# Design review: a minibinder against a Hymenobacter DUF6952 family protein

Target: MQIPVITHLVETQSLASLQAAEVALLAGRPPAIDVPGADAAEQLTHVLVAQRWRHYMQAHGTGIAAARRAFAQRIRTWVGEQR

Starting binder: NILRKLIKKAIRKVIRIFKDYEPLKETLKELKKLLDKVENDEIDDEELREELSRILSKLVFKFYREGKKSSSSEKALLKLIEINAKIDEIFDEN

Co-folded model of the target and the binder:
């Protein structure tokens, strides 16, 4: 998974386009948009994270940088909970 | 090595969450094998990054395609995605 790929998808694709790509990948079909990834699994991961960033942006009225920070902060919290 | 400690903790948590999830059983065996290599210091950082990213993406794909979605299953999936992203970020910093 590559953060620059996710950033580019959020910047260039609508939520509807990302959702259509998810459906195509799960059906074993090539997505209509260009989704970088070594295989369908990496492509799906990029699309799913991009969708979550867009949902965050809409729910909080924020830009992509805030969504990326919130995503990174959740990882830090989860790691801190490990023993 | 702090990075290795975090990765081992993440792998163990993933295995524990999905241990009884039949559709992921084979891919979890790959993850357990990777954990053994990390515990025995049999893998370098670049190879570890590549293998972990591949296996986690495969888990995500199989979970979405074959798994029954629930609130707790979705949380576990999101944590897999978040771990993968953090690992890539840590490797890019170093």
């Amino acid at each position: 998974m590559q953060i620059p790929v996710i950033t580019h998808l959020v910047e260039t694709q609508s939520l509807a386009s990302l959702q259509a790509a998810e459906v195509a990948l799960l059906a074993g079909r090539p997505p209509a948009i260009d989704v970088p990834g070594a295989d369908a699994a990496e492509q799906l991961t990029h699309v799913l994270v991009a969708q979550r960033w867009r949902h965050y942006m809409q729910a909080h009225g924020t830009g992509i940088a805030a969504a990326r920070r919130a995503f990174a902060q959740r990882i830090r919290t989860w790691v801190g909970e490990q023993r | 090595n702090i990075l290795r400690k975090l990765i081992k903790k993440a792998i163990r948590k993933v295995i524990r969450i999905f241990k009884d999830y039949e559709p992921l059983k084979e891919t979890l065996k790959e993850l357990k094998k990777l954990l053994d290599k990390v515990e025995n210091d049999e893998i370098d950082d670049e190879e570890l990054r590549e293998e972990l990213s591949r296996i986690l993406s495969k888990l995500v794909f199989k979970f979405y395609r074959e798994g029954k979605k629930s609130s707790s299953s979705e949380k576990a999936l999101l944590k897999l995605i978040e771990i993968n992203a953090k690992i890539d970020e840590i490797f890019d910093e170093n």

All structures and outcomes were computed by comparing predicted interfaces, and none was measured.

## Binder helices 1, 3 and 4

F61A in helix 3 and K79Q in helix 4 together left the binder's predicted hold about as it was. The complex could not be modelled confidently with or without them, and the starting design remained the incumbent, the best so far.

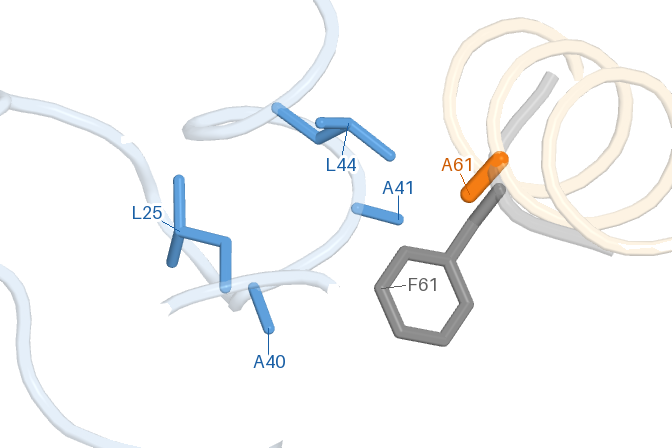
F61A beside target Leu25, Ala40, Ala41 and Leu44, with the old side chain gray, the new one orange and target residues blue. Each close-up shows one of several predicted models, with close polar atoms joined by dashes; some don't hold up in repeat predictions, and the text doesn't count them.

In the L6F mutant, the modelled hold was essentially unchanged. A larger hydrophobic side chain on helix 1 left the binder's placement unresolved, and the change was dropped.

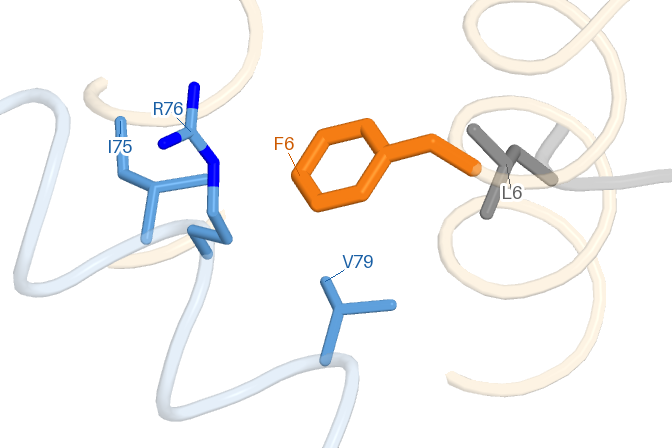
L6F beside target Ile75, Arg76 and Val79.

The S53N mutant gained predicted affinity and became the incumbent. The binder now had a defined position, with its Asn53, on helix 3, hydrogen bonding to target Glu42 and the backbone of target Met1. An amide reaches further than a serine hydroxyl, which may have let it bridge the two.

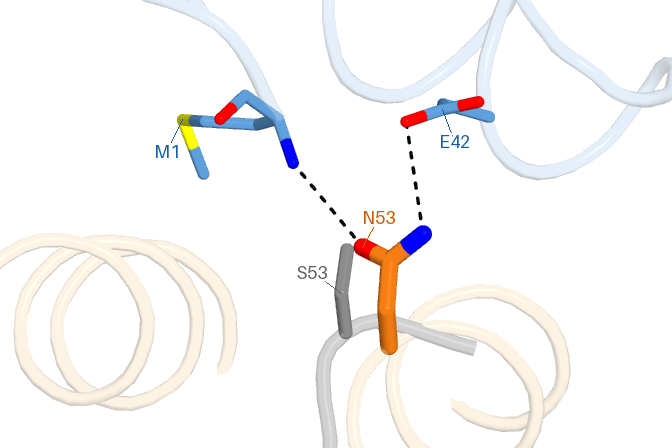
S53N beside target Met1 and Glu42.

## Around target Met1, Ala41 and Ile75

With N84R and E89K, the binder was predicted to bind less avidly. On helix 4, Asn84 had rested against target Met1 and Glu89 had grazed target Ile75. With both positions positively charged, the binder lost its defined placement.

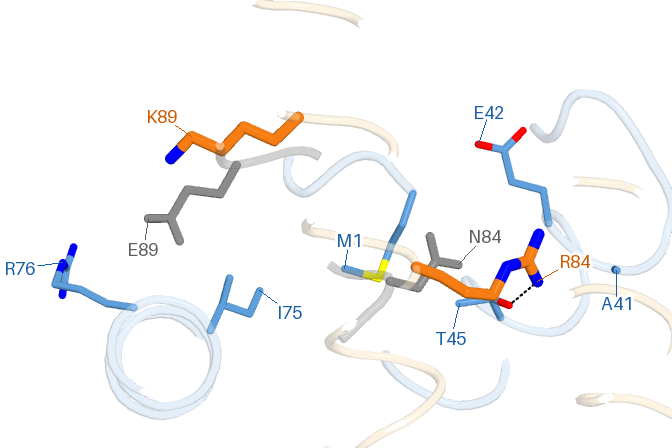
N84R and E89K beside target Met1, Thr45, Ile75 and Arg76.

Computed affinity after F61Q stood below the incumbent's. Binder Phe61 had lain against target Ala40, Ala41 and Leu44, whereas the mutant could not be placed reliably. A polar amide probably covers this nonpolar patch poorly. The earlier alanine had shown no cost here, but in a design with no settled interface to lose.

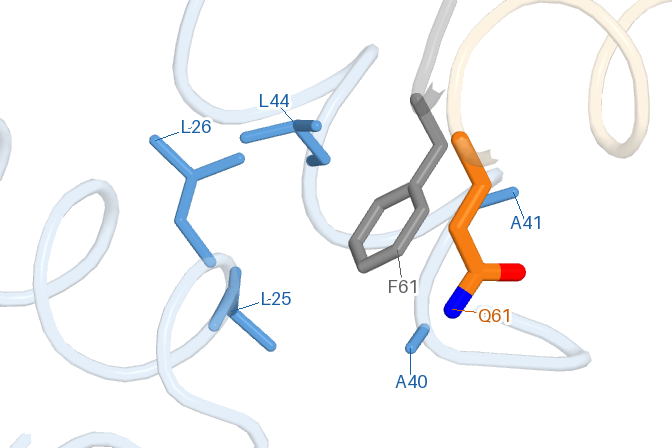
F61Q beside target Leu25, Leu26, Ala40, Ala41 and Leu44.

E89K alone left the predicted hold about the same and was not kept. Lysine skimmed target Ile75 as glutamate had, and binder Arg65 picked up a contact with target Leu26. This implicated N84R, alone or in combination, in the pair's earlier loss.

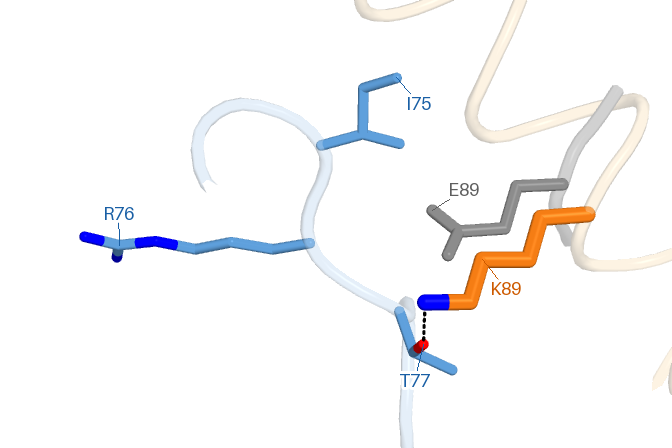
E89K beside target Ile75, Arg76 and Thr77.

## Along the target helix from Ala40 to Arg52

In the V60N mutant, the modelled hold was far weaker. Binder Val60 had only brushed target Thr45 and Leu48, yet the mutant had no dependable placement. Such light contacts do not explain so large a loss; asparagine, being polar and a poor helix former, may have unsettled helix 3.

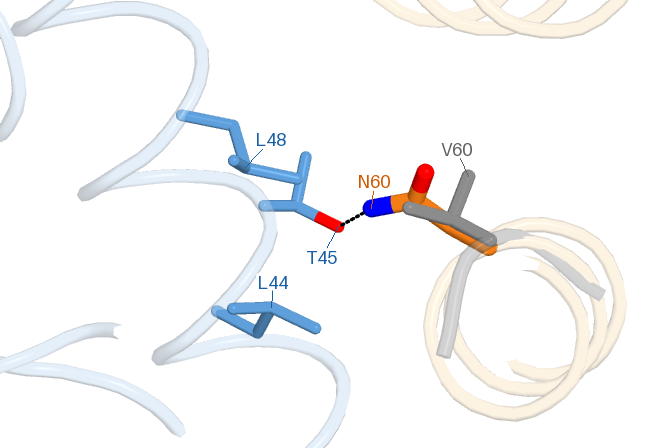
V60N beside target Leu44, Thr45 and Leu48.

The L78Q mutant gained a great deal of predicted affinity and became the incumbent. Binder Leu78 had simply leaned on target Arg52, whereas glutamine hydrogen bonded to it and lay against target Arg74. Binder Glu74 also gained a salt bridge to target Arg52. This charged patch appeared to prefer polar partners to a leucine.

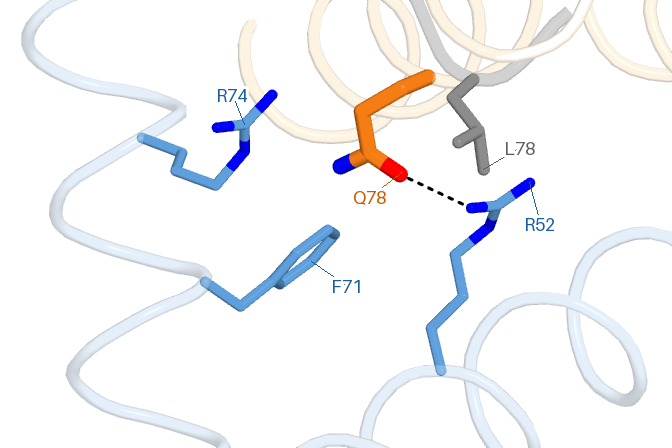
L78Q beside target Arg52, Phe71 and Arg74.

With S57W and N84L, the binder was expected to bind far less avidly. Binder Trp57 met the same target residues as serine, Ala41 and Glu42, so its bulk won no new partners. Binder Leu84 only grazed target Met1 and Thr45, where asparagine had sat against Met1. Crowding at 57 or looser contact at 84 could have been responsible.

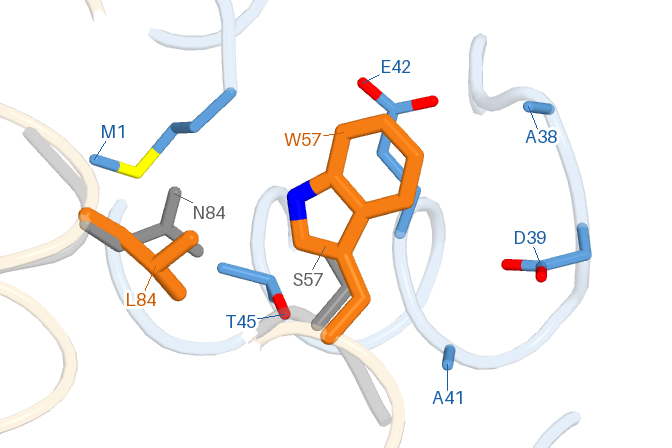
S57W and N84L beside target Met1, Ala41, Glu42 and Thr45.

Predicted affinity after S57L and R65Y fell far below the incumbent's. Binder Ser57 had contacted target Ala41 and Glu42, and binder Arg65 target Leu26, but the mutant's position was uncertain. A second loss involving a larger residue at 57 suggested limited room, although neither mutant isolated that position.

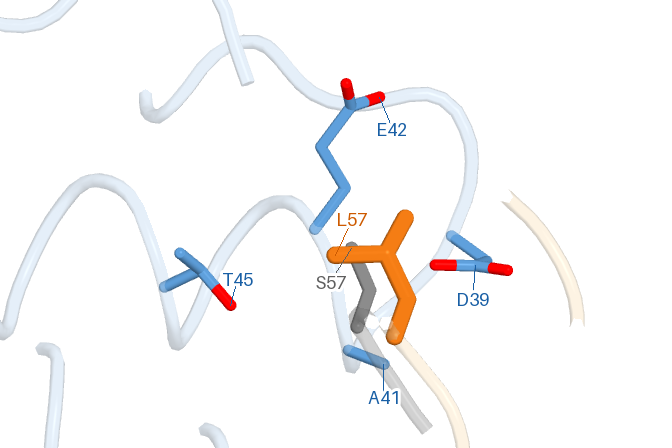
S57L beside target Asp39, Ala41, Glu42 and Thr45.

## Around target Arg76, Glu22 and Arg52

K86R tightened the modelled hold and was carried forward. Binder Lys86 had contacted target Ile75 and Trp78. Arginine kept only the Ile75 contact and approached the like charge of target Arg76, while binder Glu82 gained contact with target Ile75. These contacts do not clearly explain the gain, though helix 4 may have seated better.

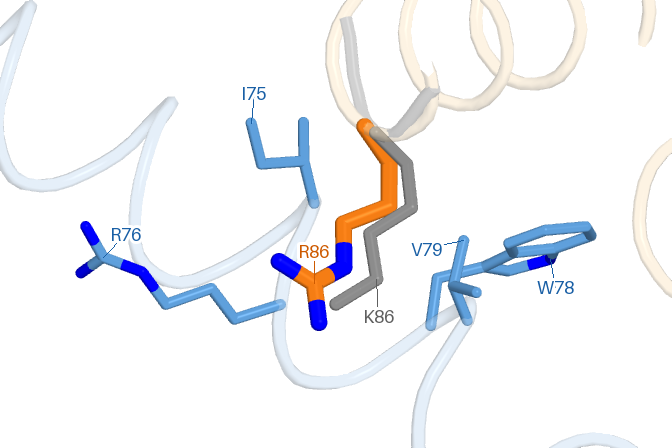
K86R beside target Ile75, Arg76, Trp78 and Val79.

In the Y64E mutant, the predicted hold was about unchanged, and the incumbent stayed. Binder Tyr64 had hydrogen bonded to target Glu22; glutamate lost that bond and brought a like charge close. It kept the contacts with target Leu26 and Leu48, however, and binder Phe61 gained one with target Leu25, which perhaps compensated.

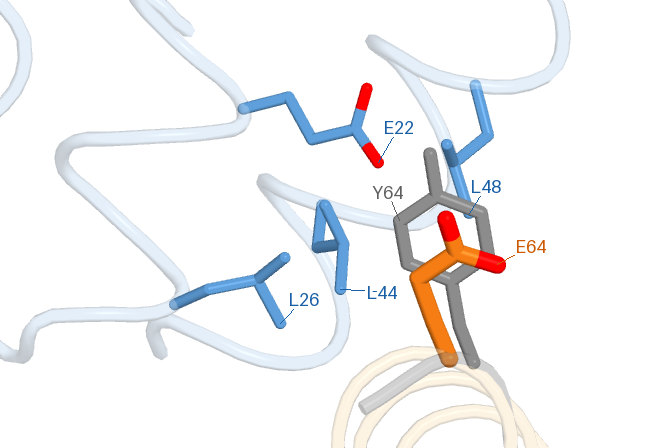
Y64E beside target Glu22, Leu26, Leu44 and Leu48.

The mutant carrying E74K and L77F lost much of its predicted affinity. Binder Glu74's salt bridge to target Arg52 gave way to a lysine with no lasting contact, and binder Ile81 also lost touch with that arginine. Binder Leu77 had skimmed it too, whereas Phe77 settled against target Leu48. A new salt bridge from binder Glu82 to target Arg52 did not rescue the mutant. Charge reversal was a plausible cause, but was not tested alone.

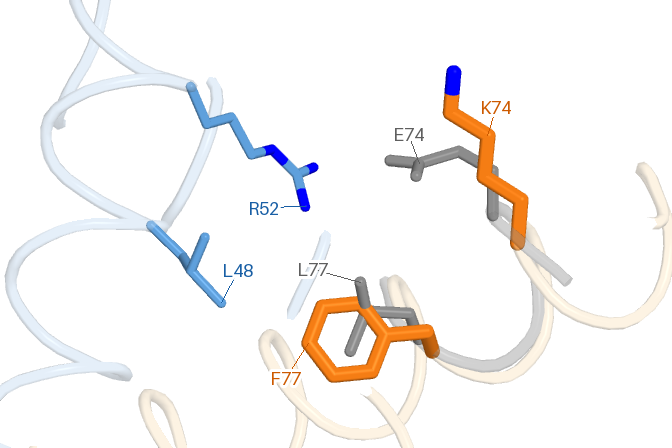
E74K and L77F beside target Leu48 and Arg52.

## Target Met1 and the helix from Phe71 onward

With A85S and E89I, the binder was predicted to bind far less avidly. Binder Ala85 had nestled among target Met1, Phe71 and Ile75, and binder Glu89 by now formed a salt bridge with target Arg76, absent when E89K was tried. The mutant had no reliable placement, possibly owing to a hydroxyl in a nonpolar pocket, the missing bridge, or both.

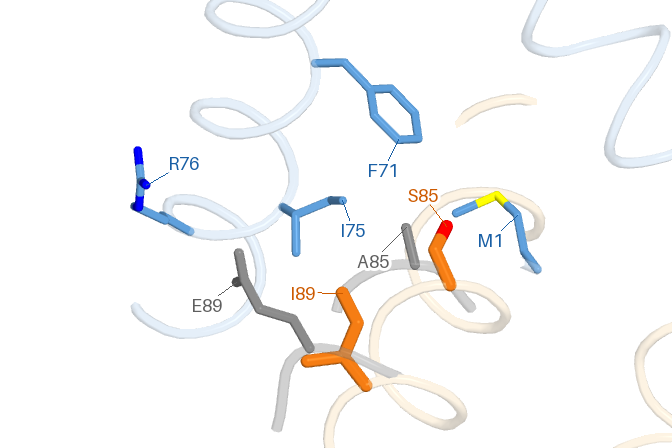
A85S and E89I beside target Met1, Phe71, Ile75 and Arg76.

Computed affinity after S57A and E82D stood above the incumbent's, and both changes were kept. Binder Ala57 still met target Ala41 and Glu42. Binder Asp82 preserved the contacts with target Arg74 and Ile75, including the salt bridge to the former, and binder Lys9 newly reached target Gln82. The smaller side chains may have allowed a closer fit, though neither could be credited alone.

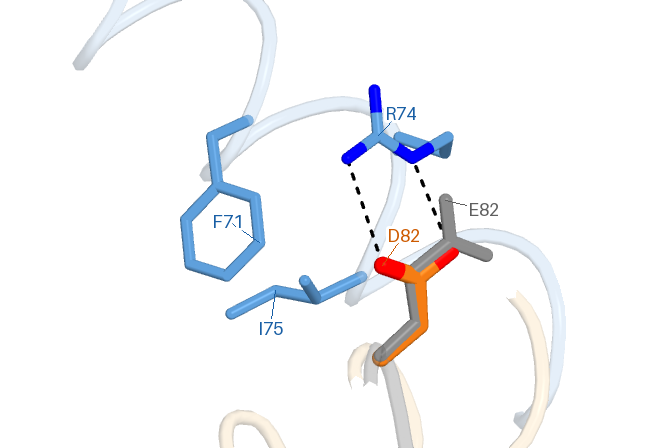
E82D beside target Phe71, Arg74 and Ile75.

A85V with R86S left the modelled hold far looser. Binder Val85 kept target Met1 but traded target Phe71 and Ile75 for Val49. Binder Arg86 had by then spanned target Ile75, Arg76, Trp78 and Val79; serine instead touched target Ala72 and Ile75 and hydrogen bonded to the backbone of target Phe71, Arg74 and Ile75.

The whole binder shifted. Its Leu6 met target Ile75, Arg76 and Val79, while its Lys9, Ala57 and Val60 parted from target Gln82, Glu42 and Thr45, respectively. Valine's bulk or the loss of arginine's reach may have driven the move, and the new hydrogen bonds did not offset it.

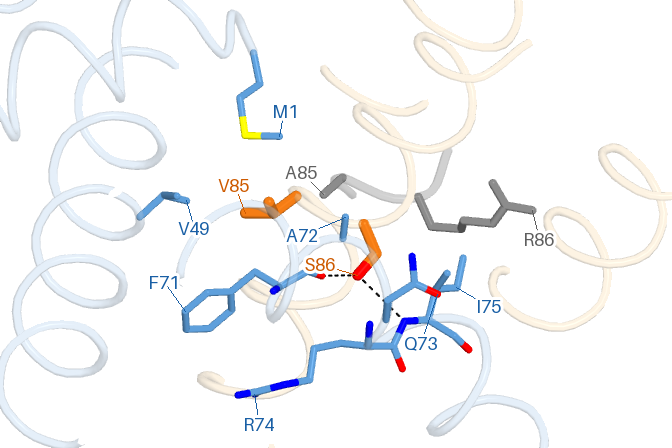
A85V and R86S beside target Met1, Val49, Phe71, Ala72, Arg74 and Ile75.

The mutant carrying K58A and N84Y gained predicted affinity and became the incumbent. Binder position 58 only brushed target Ala41, before and after. Binder Tyr84 kept the contact with target Met1, added a hydrogen bond to its backbone and reached target Thr45, while binder Asp88 also came against Met1. Tyrosine, offering both a ring and a hydroxyl, was the likelier contributor, but was not tested alone.

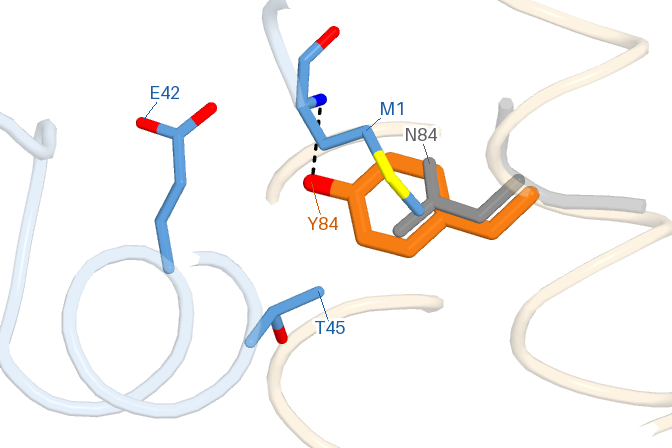
N84Y beside target Met1, Glu42 and Thr45.

## The whole interface

That last incumbent was the best design overall, carrying S53N, S57A, K58A, L78Q, E82D, N84Y and K86R. Its interface was modelled with confidence, and its predicted binding was far better than that of the starting binder.

Final binder: NILRKLIKKAIRKVIRIFKDYEPLKETLKELKKLLDKVENDEIDDEELREELNRILAALVFKFYREGKKSSSSEKALQKLIDIYARIDEIFDEN

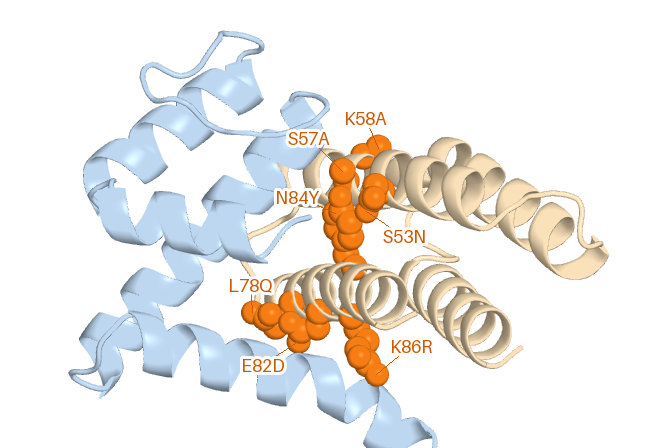
The final complex, with the target pale blue, the binder pale orange and side chains that differ from the start as orange spheres.

The predictions favored an interface carried by binder helices 3 and 4. On helix 3, they favored a small residue at 57 opposite target Ala41 and Glu42, valine at 60, and phenylalanine at 61 against target Leu25, Leu26 and Leu44. Asparagine at 53 first settled the binder's position, although it was not among the final contacts. Position 64 tolerated glutamate in place of tyrosine.

On helix 4, they favored polar partners for the target's arginines: binder Glu74 and Gln78 for Arg52, binder Asp82 for Arg74, and binder Glu89 for Arg76. They also favored tyrosine at 84 against target Met1, alanine at 85 beside target Phe71, and arginine at 86 along target Ile75.

The predictions argued against polar amides at binder positions 60 and 61. Less certainly, because these changes came in pairs, they disfavored bulk at 57, positive charge at 74 or 84, anything larger than alanine at 85, and a short side chain at 86.